Engineer: The target is an ArsR family transcriptional regulator from Halobacteria: MNEERDGREIFAILDDDYARAILEATRRQQLSAKALSEECGMSVSTVSRRVNTLLEHDLLVERTHIDPDGHHYSEYEAQLEGVDVKLLETGFDVRVEIREDAADRFTRIWDEMRKR

The starting nanobody, numbered sequentially along its chain, is: QVQLVETGGGLVQPGGSLRLSCTASGFTFRDSDEHWVRQAPGKGLEWLSSITDYSGRISYADSVKGRFTISRDNAKNTLYLQMNSLQPDDTAVYFCARVARIGFGDWGIYWGQGTQVTVSS

Here is the predicted structure of the unmutated complex.
Amino acid sequence: MNEERDGREIFAILDDDYARAILEATRRQQLSAKALSEECGMSVSTVSRRVNTLLEHDLLVERTHIDPDGHHYSEYEAQLEGVDVKLLETGFDVRVEIREDAADRFTRIWDEMRKR
Amino acid sequence: QVQLVETGGGLVQPGGSLRLSCTASGFTFRDSDEHWVRQAPGKGLEWLSSITDYSGRISYADSVKGRFTISRDNAKNTLYLQMNSLQPDDTAVYFCARVARIGFGDWGIYWGQGTQVTVSS
Repeated sequence: MNEERDGREIFAILDDDYARAILEATRRQQLSAKALSEECGMSVSTVSRRVNTLLEHDLLVERTHIDPDGHHYSEYEAQLEGVDVKLLETGFDVRVEIREDAADRFTRIWDEMRKR
Repeated sequence: QVQLVETGGGLVQPGGSLRLSCTASGFTFRDSDEHWVRQAPGKGLEWLSSITDYSGRISYADSVKGRFTISRDNAKNTLYLQMNSLQPDDTAVYFCARVARIGFGDWGIYWGQGTQVTVSS
């Protein structure tokens, strides 16, 4: 769901053109690092660094697959839904909303409506 | 103004098929997750199926897996539910629904008016 985060870290991530390109490319689709390298026009090492940062901040989710040869590979999907930024007396308050499964979200909202 | 309009309901014999349509307006349909739900006489709402936006990821309730197929046509702003092997227990009002953000972290559900499906001999 939404979580309070260190605003400077979130701002730095979202200011990075490569990180944004990865988030945009993986919005509701899973792509491997190789596919991201090809689609976004960046080296695999550049992709890997940004993917690692995005994973550490829960802005991306990793799913591991096994190819027909038995080798493991990963695909990544953005899970950033939105960011709320407020300027408070204590400084910037940054909250990140993480995407949830569509069926789970429906069920949760319906359950909340019934309990009121 | 958000609108969802269901059509295609009717009377069908057991074992029969129906295809429901839901025409959407007032929002960017291809960016929205869509749902089918139903309410049988005297019962609460039952979630049946979801399809994500243009990525098309699909899920079904166990009660309809293998019999119902959800799909969407983003060019026509239309959601579909193909219902096969219908039984009397499938008798219900069928709604399409959209879960939409109404504020940060706040979500609401928009419903159509529903279409009646009656499965009877």

Analyst: All structures here are modelled, and the binding effects are predicted by scoring them, not measured.

Engineer: What does S55G, in the binder's CDR2, do?

Analyst: Predicted binding is essentially unchanged. S55 only grazes target R28, and glycine has no lasting contact. Binder Y54 gains a hydrogen bond to target E77, and binder R57 a salt bridge to target D101, without evident benefit. The starting sequence remains the working design.

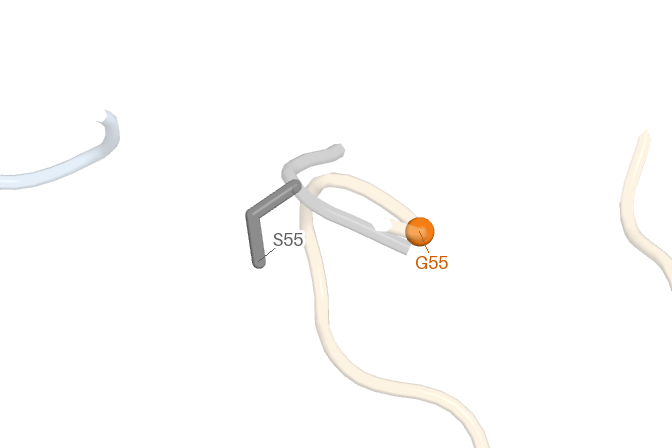
S55G has no target residue near enough to draw; close-ups show old side chains in gray, new ones in orange and target residues in blue. Dashes in these pictures mark polar contacts in a single prediction; a bond that most other predictions lack is treated as absent in the text.

Engineer: What about R30D in CDR1, with Y54V and S55T in CDR2?

Analyst: The predicted effect is positive. Where Y54 brushed target R27, valine rests against R27 and R28 and makes a backbone hydrogen bond to R28. The smaller side chain may let the loop settle against these arginines, although binder D53 loses its salt bridge to R28. T55 makes only light contacts, and position 30 has no steady partner before or after. No mutation can be credited alone, and all three enter the working design.

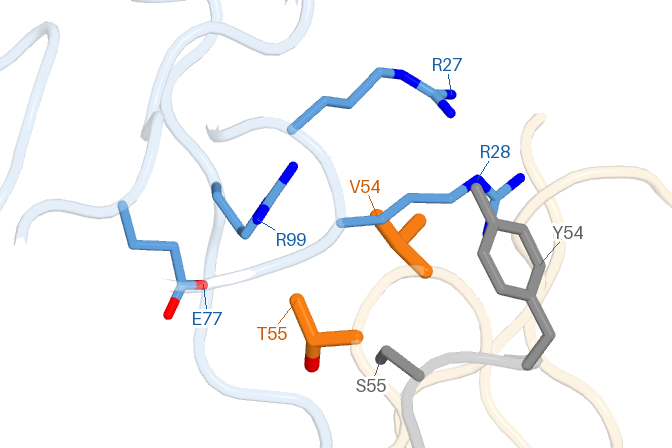
Y54V and S55T, with target R27, R28, E77 and R99.

Engineer: How do F104L, G105K and I109L in CDR3 fare?

Analyst: Predicted binding is greatly reduced. In the working design, F104 lies across target strand residues including V83, R95 and V96, and the G105 backbone hydrogen-bonds to target E97. Binder I109 meets the target helix at F106, I109, W110 and M113. The variant cannot be placed reliably, so which mutation does the damage is unclear.

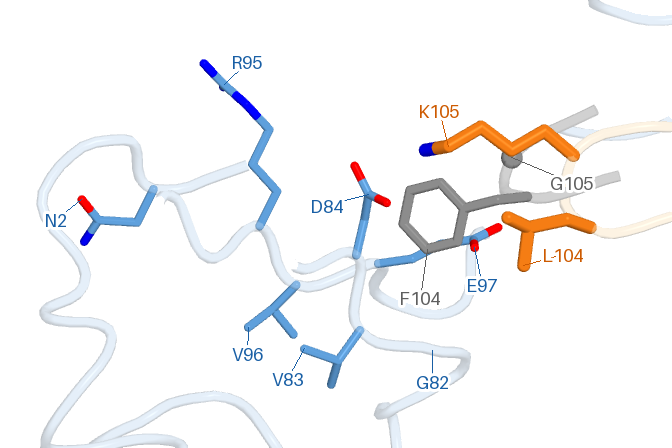
F104L and G105K, with target V83, D84, R95, V96 and E97.

Engineer: And S50G, T52A and R57N in CDR2?

Analyst: That combination is inferior by the score. Asparagine loses R57's salt bridge to target E77, and glycine gives up a faint contact with target A102 and A103. Position 52 still skims A102. The lost charge pair is a plausible cause, but this round doesn't isolate it.

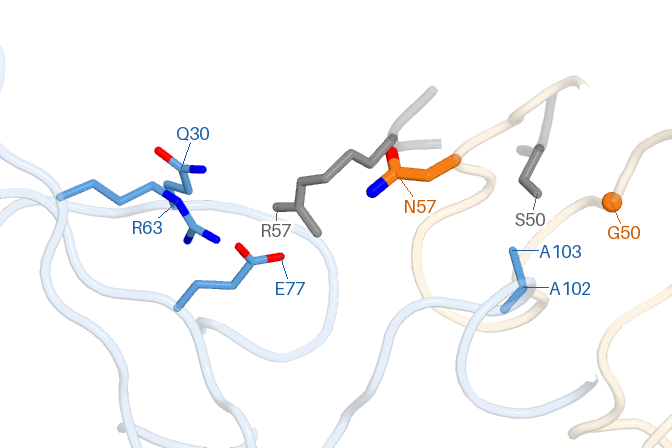
R57N and S50G, with target R63, E77, A102 and A103.

Engineer: What happens with D106T in CDR3?

Analyst: The predicted effect is about neutral. Neither side chain holds a contact with the target, which probably explains the tolerance. The working design keeps D106.

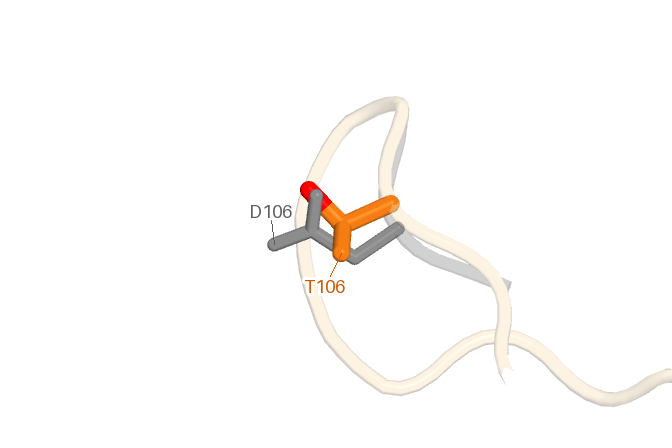
D106T, with no target residue close enough to show.

Engineer: Suppose CDR2 takes V54L, T55V and R57E.

Analyst: The predicted effect is strongly negative. Leucine loses valine's hold on target R27 and R28, though V55 now leans on R28. With its charge reversed, position 57 pairs with target R99 instead of E77. Salt bridges from binder D31 to target R27 and binder R101 to target E81 also disappear, suggesting a disturbance beyond CDR2.

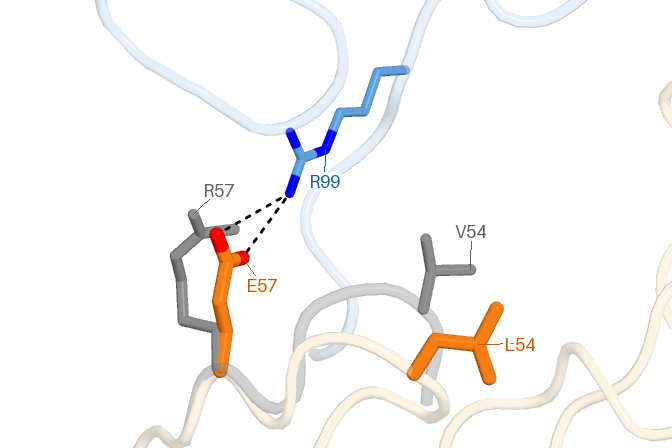
V54L and R57E, with target R99.

Engineer: What comes of R101N, F104Y and W107D in CDR3?

Analyst: The variant is far inferior by the score. R101 had paired with target E81 and E97, while W107 hydrogen-bonded to E97 and lay against target R105 and I109. The mutations remove a positive charge, put an acid in place of a large ring and add a hydroxyl to F104. Any could matter, and there is no dependable model of the complex to separate them.

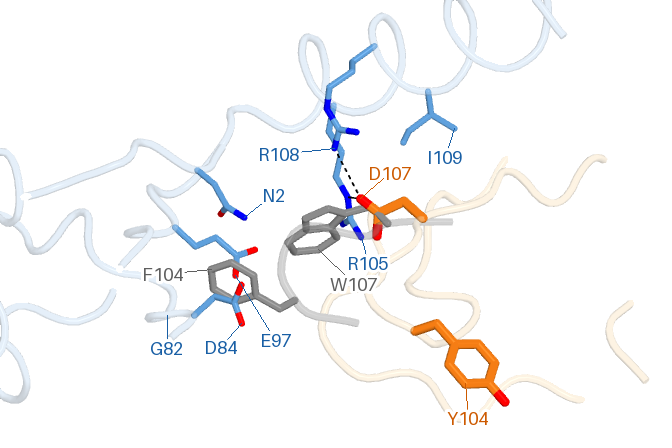
W107D and F104Y, with target D84, E97, R105, R108 and I109.

Engineer: How about V54Q and R57K in CDR2, plus F104S in CDR3?

Analyst: Predicted binding is sharply reduced, again with no trustworthy placement. Serine cannot cover the target strands as phenylalanine does. Every round replacing F104 has ended this way, which suggests the ring is an anchor, though other mutations always came along.

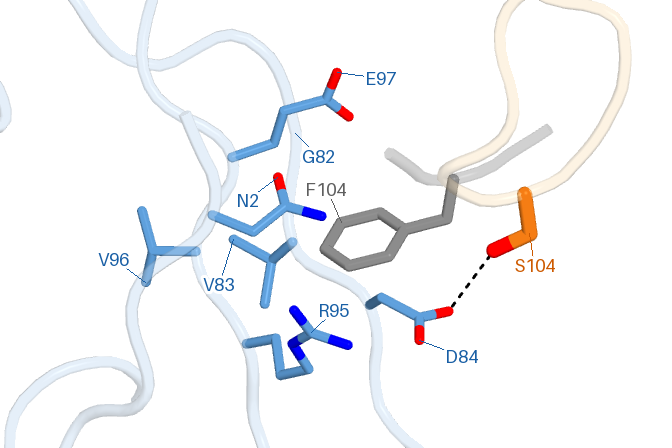
F104S, with target G82, V83, D84, R95, V96 and E97.

Engineer: And R57K together with R101K and W107Q?

Analyst: This has a large negative predicted effect. Both lysines find salt bridges, K57 with target D101 and K101 with target D84 and E97. Glutamine still touches target R105 and I109 but lacks tryptophan's hydrogen bond to E97, and binder D31 and V54 lose contacts with target R27. Preserving charge seems insufficient when side-chain shapes change.

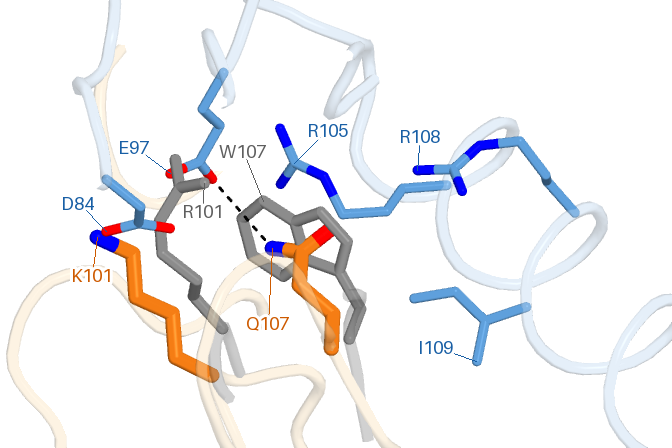
W107Q and R101K, with target D84, E97, R105, R108 and I109.

Engineer: What does R101N do by itself?

Analyst: Predicted binding is reduced. The short, neutral asparagine hardly reaches target E97, and the salt bridges to E81 and E97 are gone. Binder F104 also slips off target N2, G82 and V83, so the arginine may both match the acidic patch and help seat the ring.

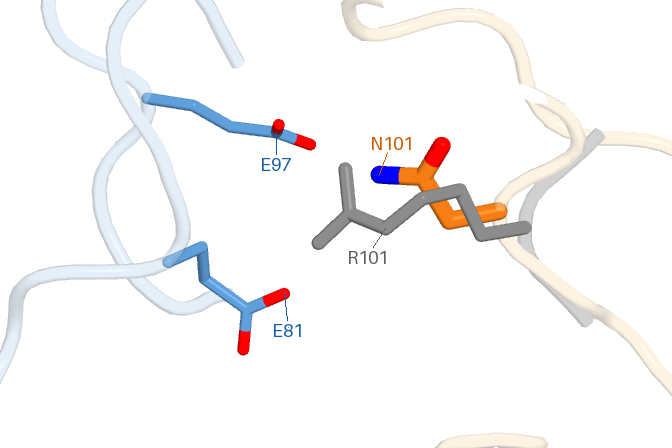
R101N, with target E81 and E97.

Engineer: What about V54E and T55K in CDR2, with V99M in CDR3?

Analyst: Together they are inferior by the score. E54 forms a salt bridge with target R27, K55 lies against target R28, and M99 extends beyond target R105 to F106 and I109. However, V54's backbone hydrogen bond goes, as do binder D31's bridge to R27 and binder D33's contact with target A102. The gains apparently don't repay those losses.

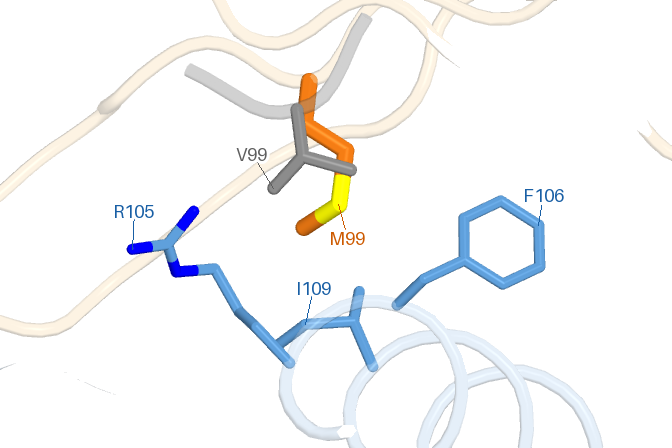
V99M, with target R105, F106 and I109.

Engineer: How does CDR2 respond to V54F, T55S and R57T?

Analyst: Predicted binding is much reduced. None of the new residues keeps a stable contact. Losing both valine's fit against target R27 and R28 and the salt bridge to target E77 probably accounts for it.

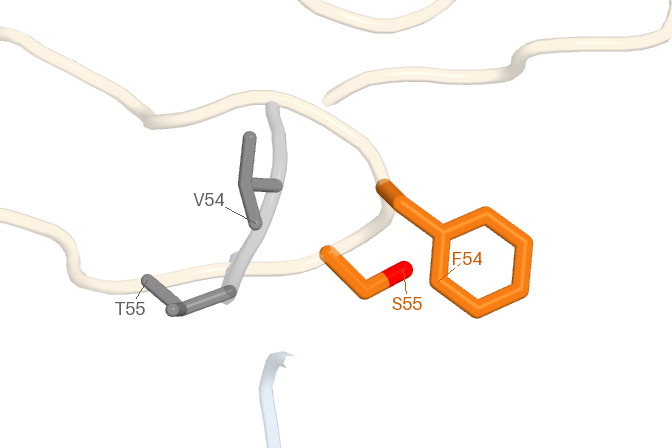
V54F and T55S, with no target residue near enough to draw.

Engineer: And T52S alone, in the same loop?

Analyst: Predicted binding is improved, and S52 joins the working design. Threonine only grazed target A102, and serine has no steady partner, so direct contacts don't explain the gain. Binder W47 now meets target F106, and binder S50 sits against target A103. Removing a methyl group may let these neighbours approach the helix.

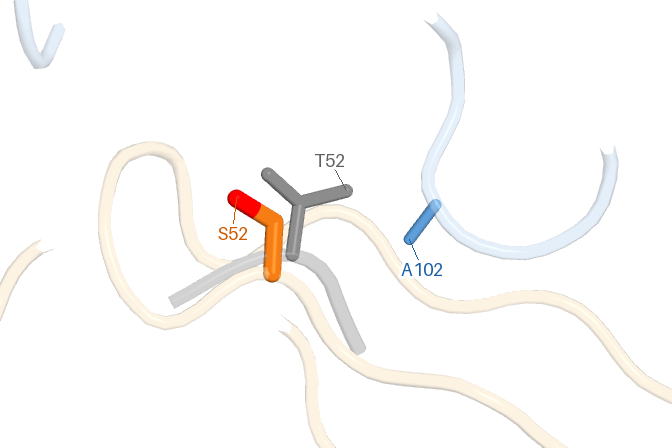
T52S, with target A102.

Engineer: What does H35M in CDR1 bring?

Analyst: Its predicted effect is negative. Histidine touches target A102 and F106, whereas methionine keeps only F106, and binder S50 loses its contact with target A103. The compact ring may fit this end of the helix better than a flexible chain.

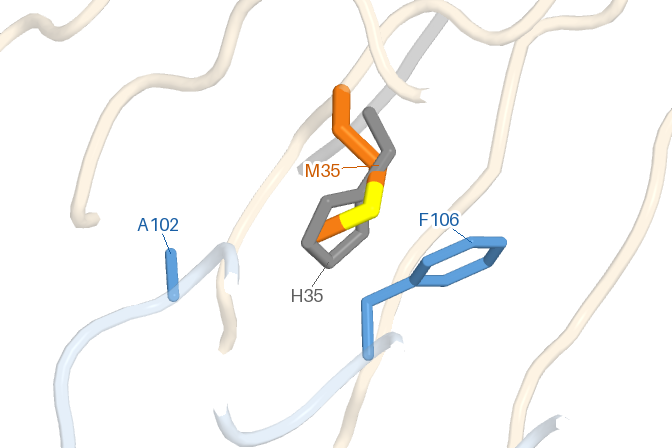
H35M, with target A102 and F106.

Engineer: What about D30R, V54Y and D106A, one in each CDR?

Analyst: The result is far inferior by the score. R30 puts a positive charge near target R28, where repulsion is likely. Tyrosine contacts target R27 and R99 but lacks valine's backbone hydrogen bond to R28, and binder F104 loses target V96. Position 106 still has no partner, so the other two mutations are likelier causes.

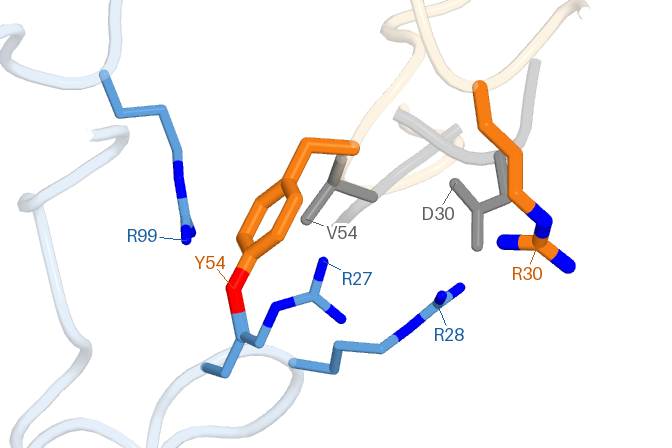
V54Y and D30R, with target R27, R28 and R99.

Engineer: And T55L in CDR2?

Analyst: Predicted binding is reduced. Leucine trades threonine's light contacts for firmer ones with target R28 and Q29, and binder D53 regains its salt bridge to R28. Yet binder S50 loses target A103, so the extra bulk may shift the loop away from the helix.

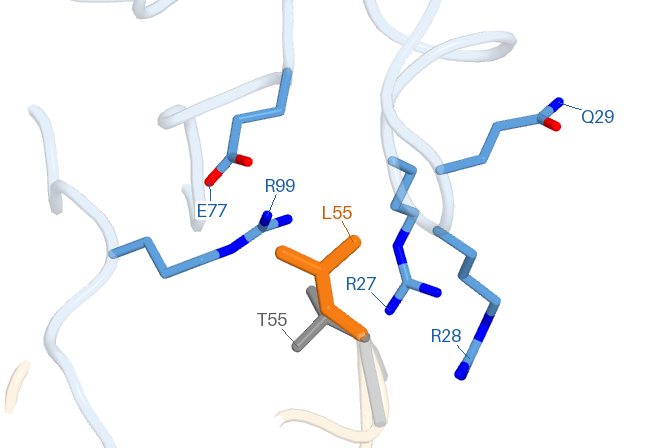
T55L, with target R27, R28, Q29, E77 and R99.

Engineer: Which design comes out best overall?

Analyst: The one carrying R30D, T52S, Y54V and S55T. It is far superior to the start by the score, and its interface is predicted with moderate confidence. Its sequence is: QVQLVETGGGLVQPGGSLRLSCTASGFTFDDSDEHWVRQAPGKGLEWLSSISDVTGRISYADSVKGRFTISRDNAKNTLYLQMNSLQPDDTAVYFCARVARIGFGDWGIYWGQGTQVTVSS

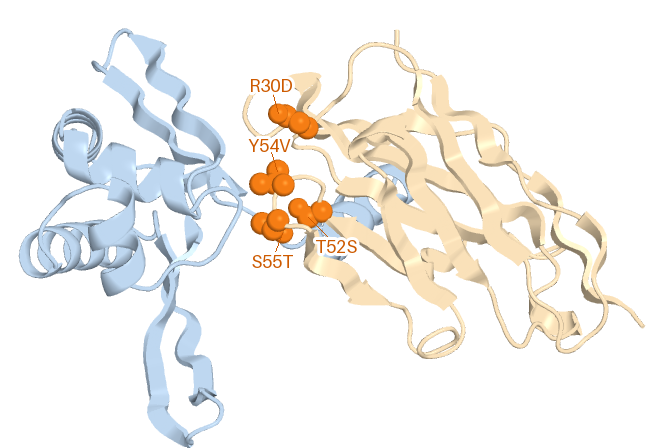
The whole final complex, with the target pale blue, the binder pale orange and side chains that differ from the start as orange spheres.

Engineer: So what does this target want from a binder?

Analyst: In CDR3, the predictions favor aromatic F104 across the target strands, R101 pairing with target E81 and E97, and G105 and W107 hydrogen-bonding to E97. Of these, only R101 was changed alone. The target helix around F106 and W110 is covered by binder H35, where histidine is preferred to methionine, and by hydrophobic binder V37, L45, W47, I109 and W111.

In CDR2, they favor small S52, compact V54 against target R27 and R28, modestly sized T55, and R57 facing target E77, though the evidence at 54 and 57 comes from combined mutations. Acidic CDR1 residues appear to suit the target's arginines.

The predictions argue against a positive charge at binder position 30, larger residues at 54, leucine at 55, and replacing the CDR3 aromatics or R101. They also caution against gaining a new contact at the cost of established ones.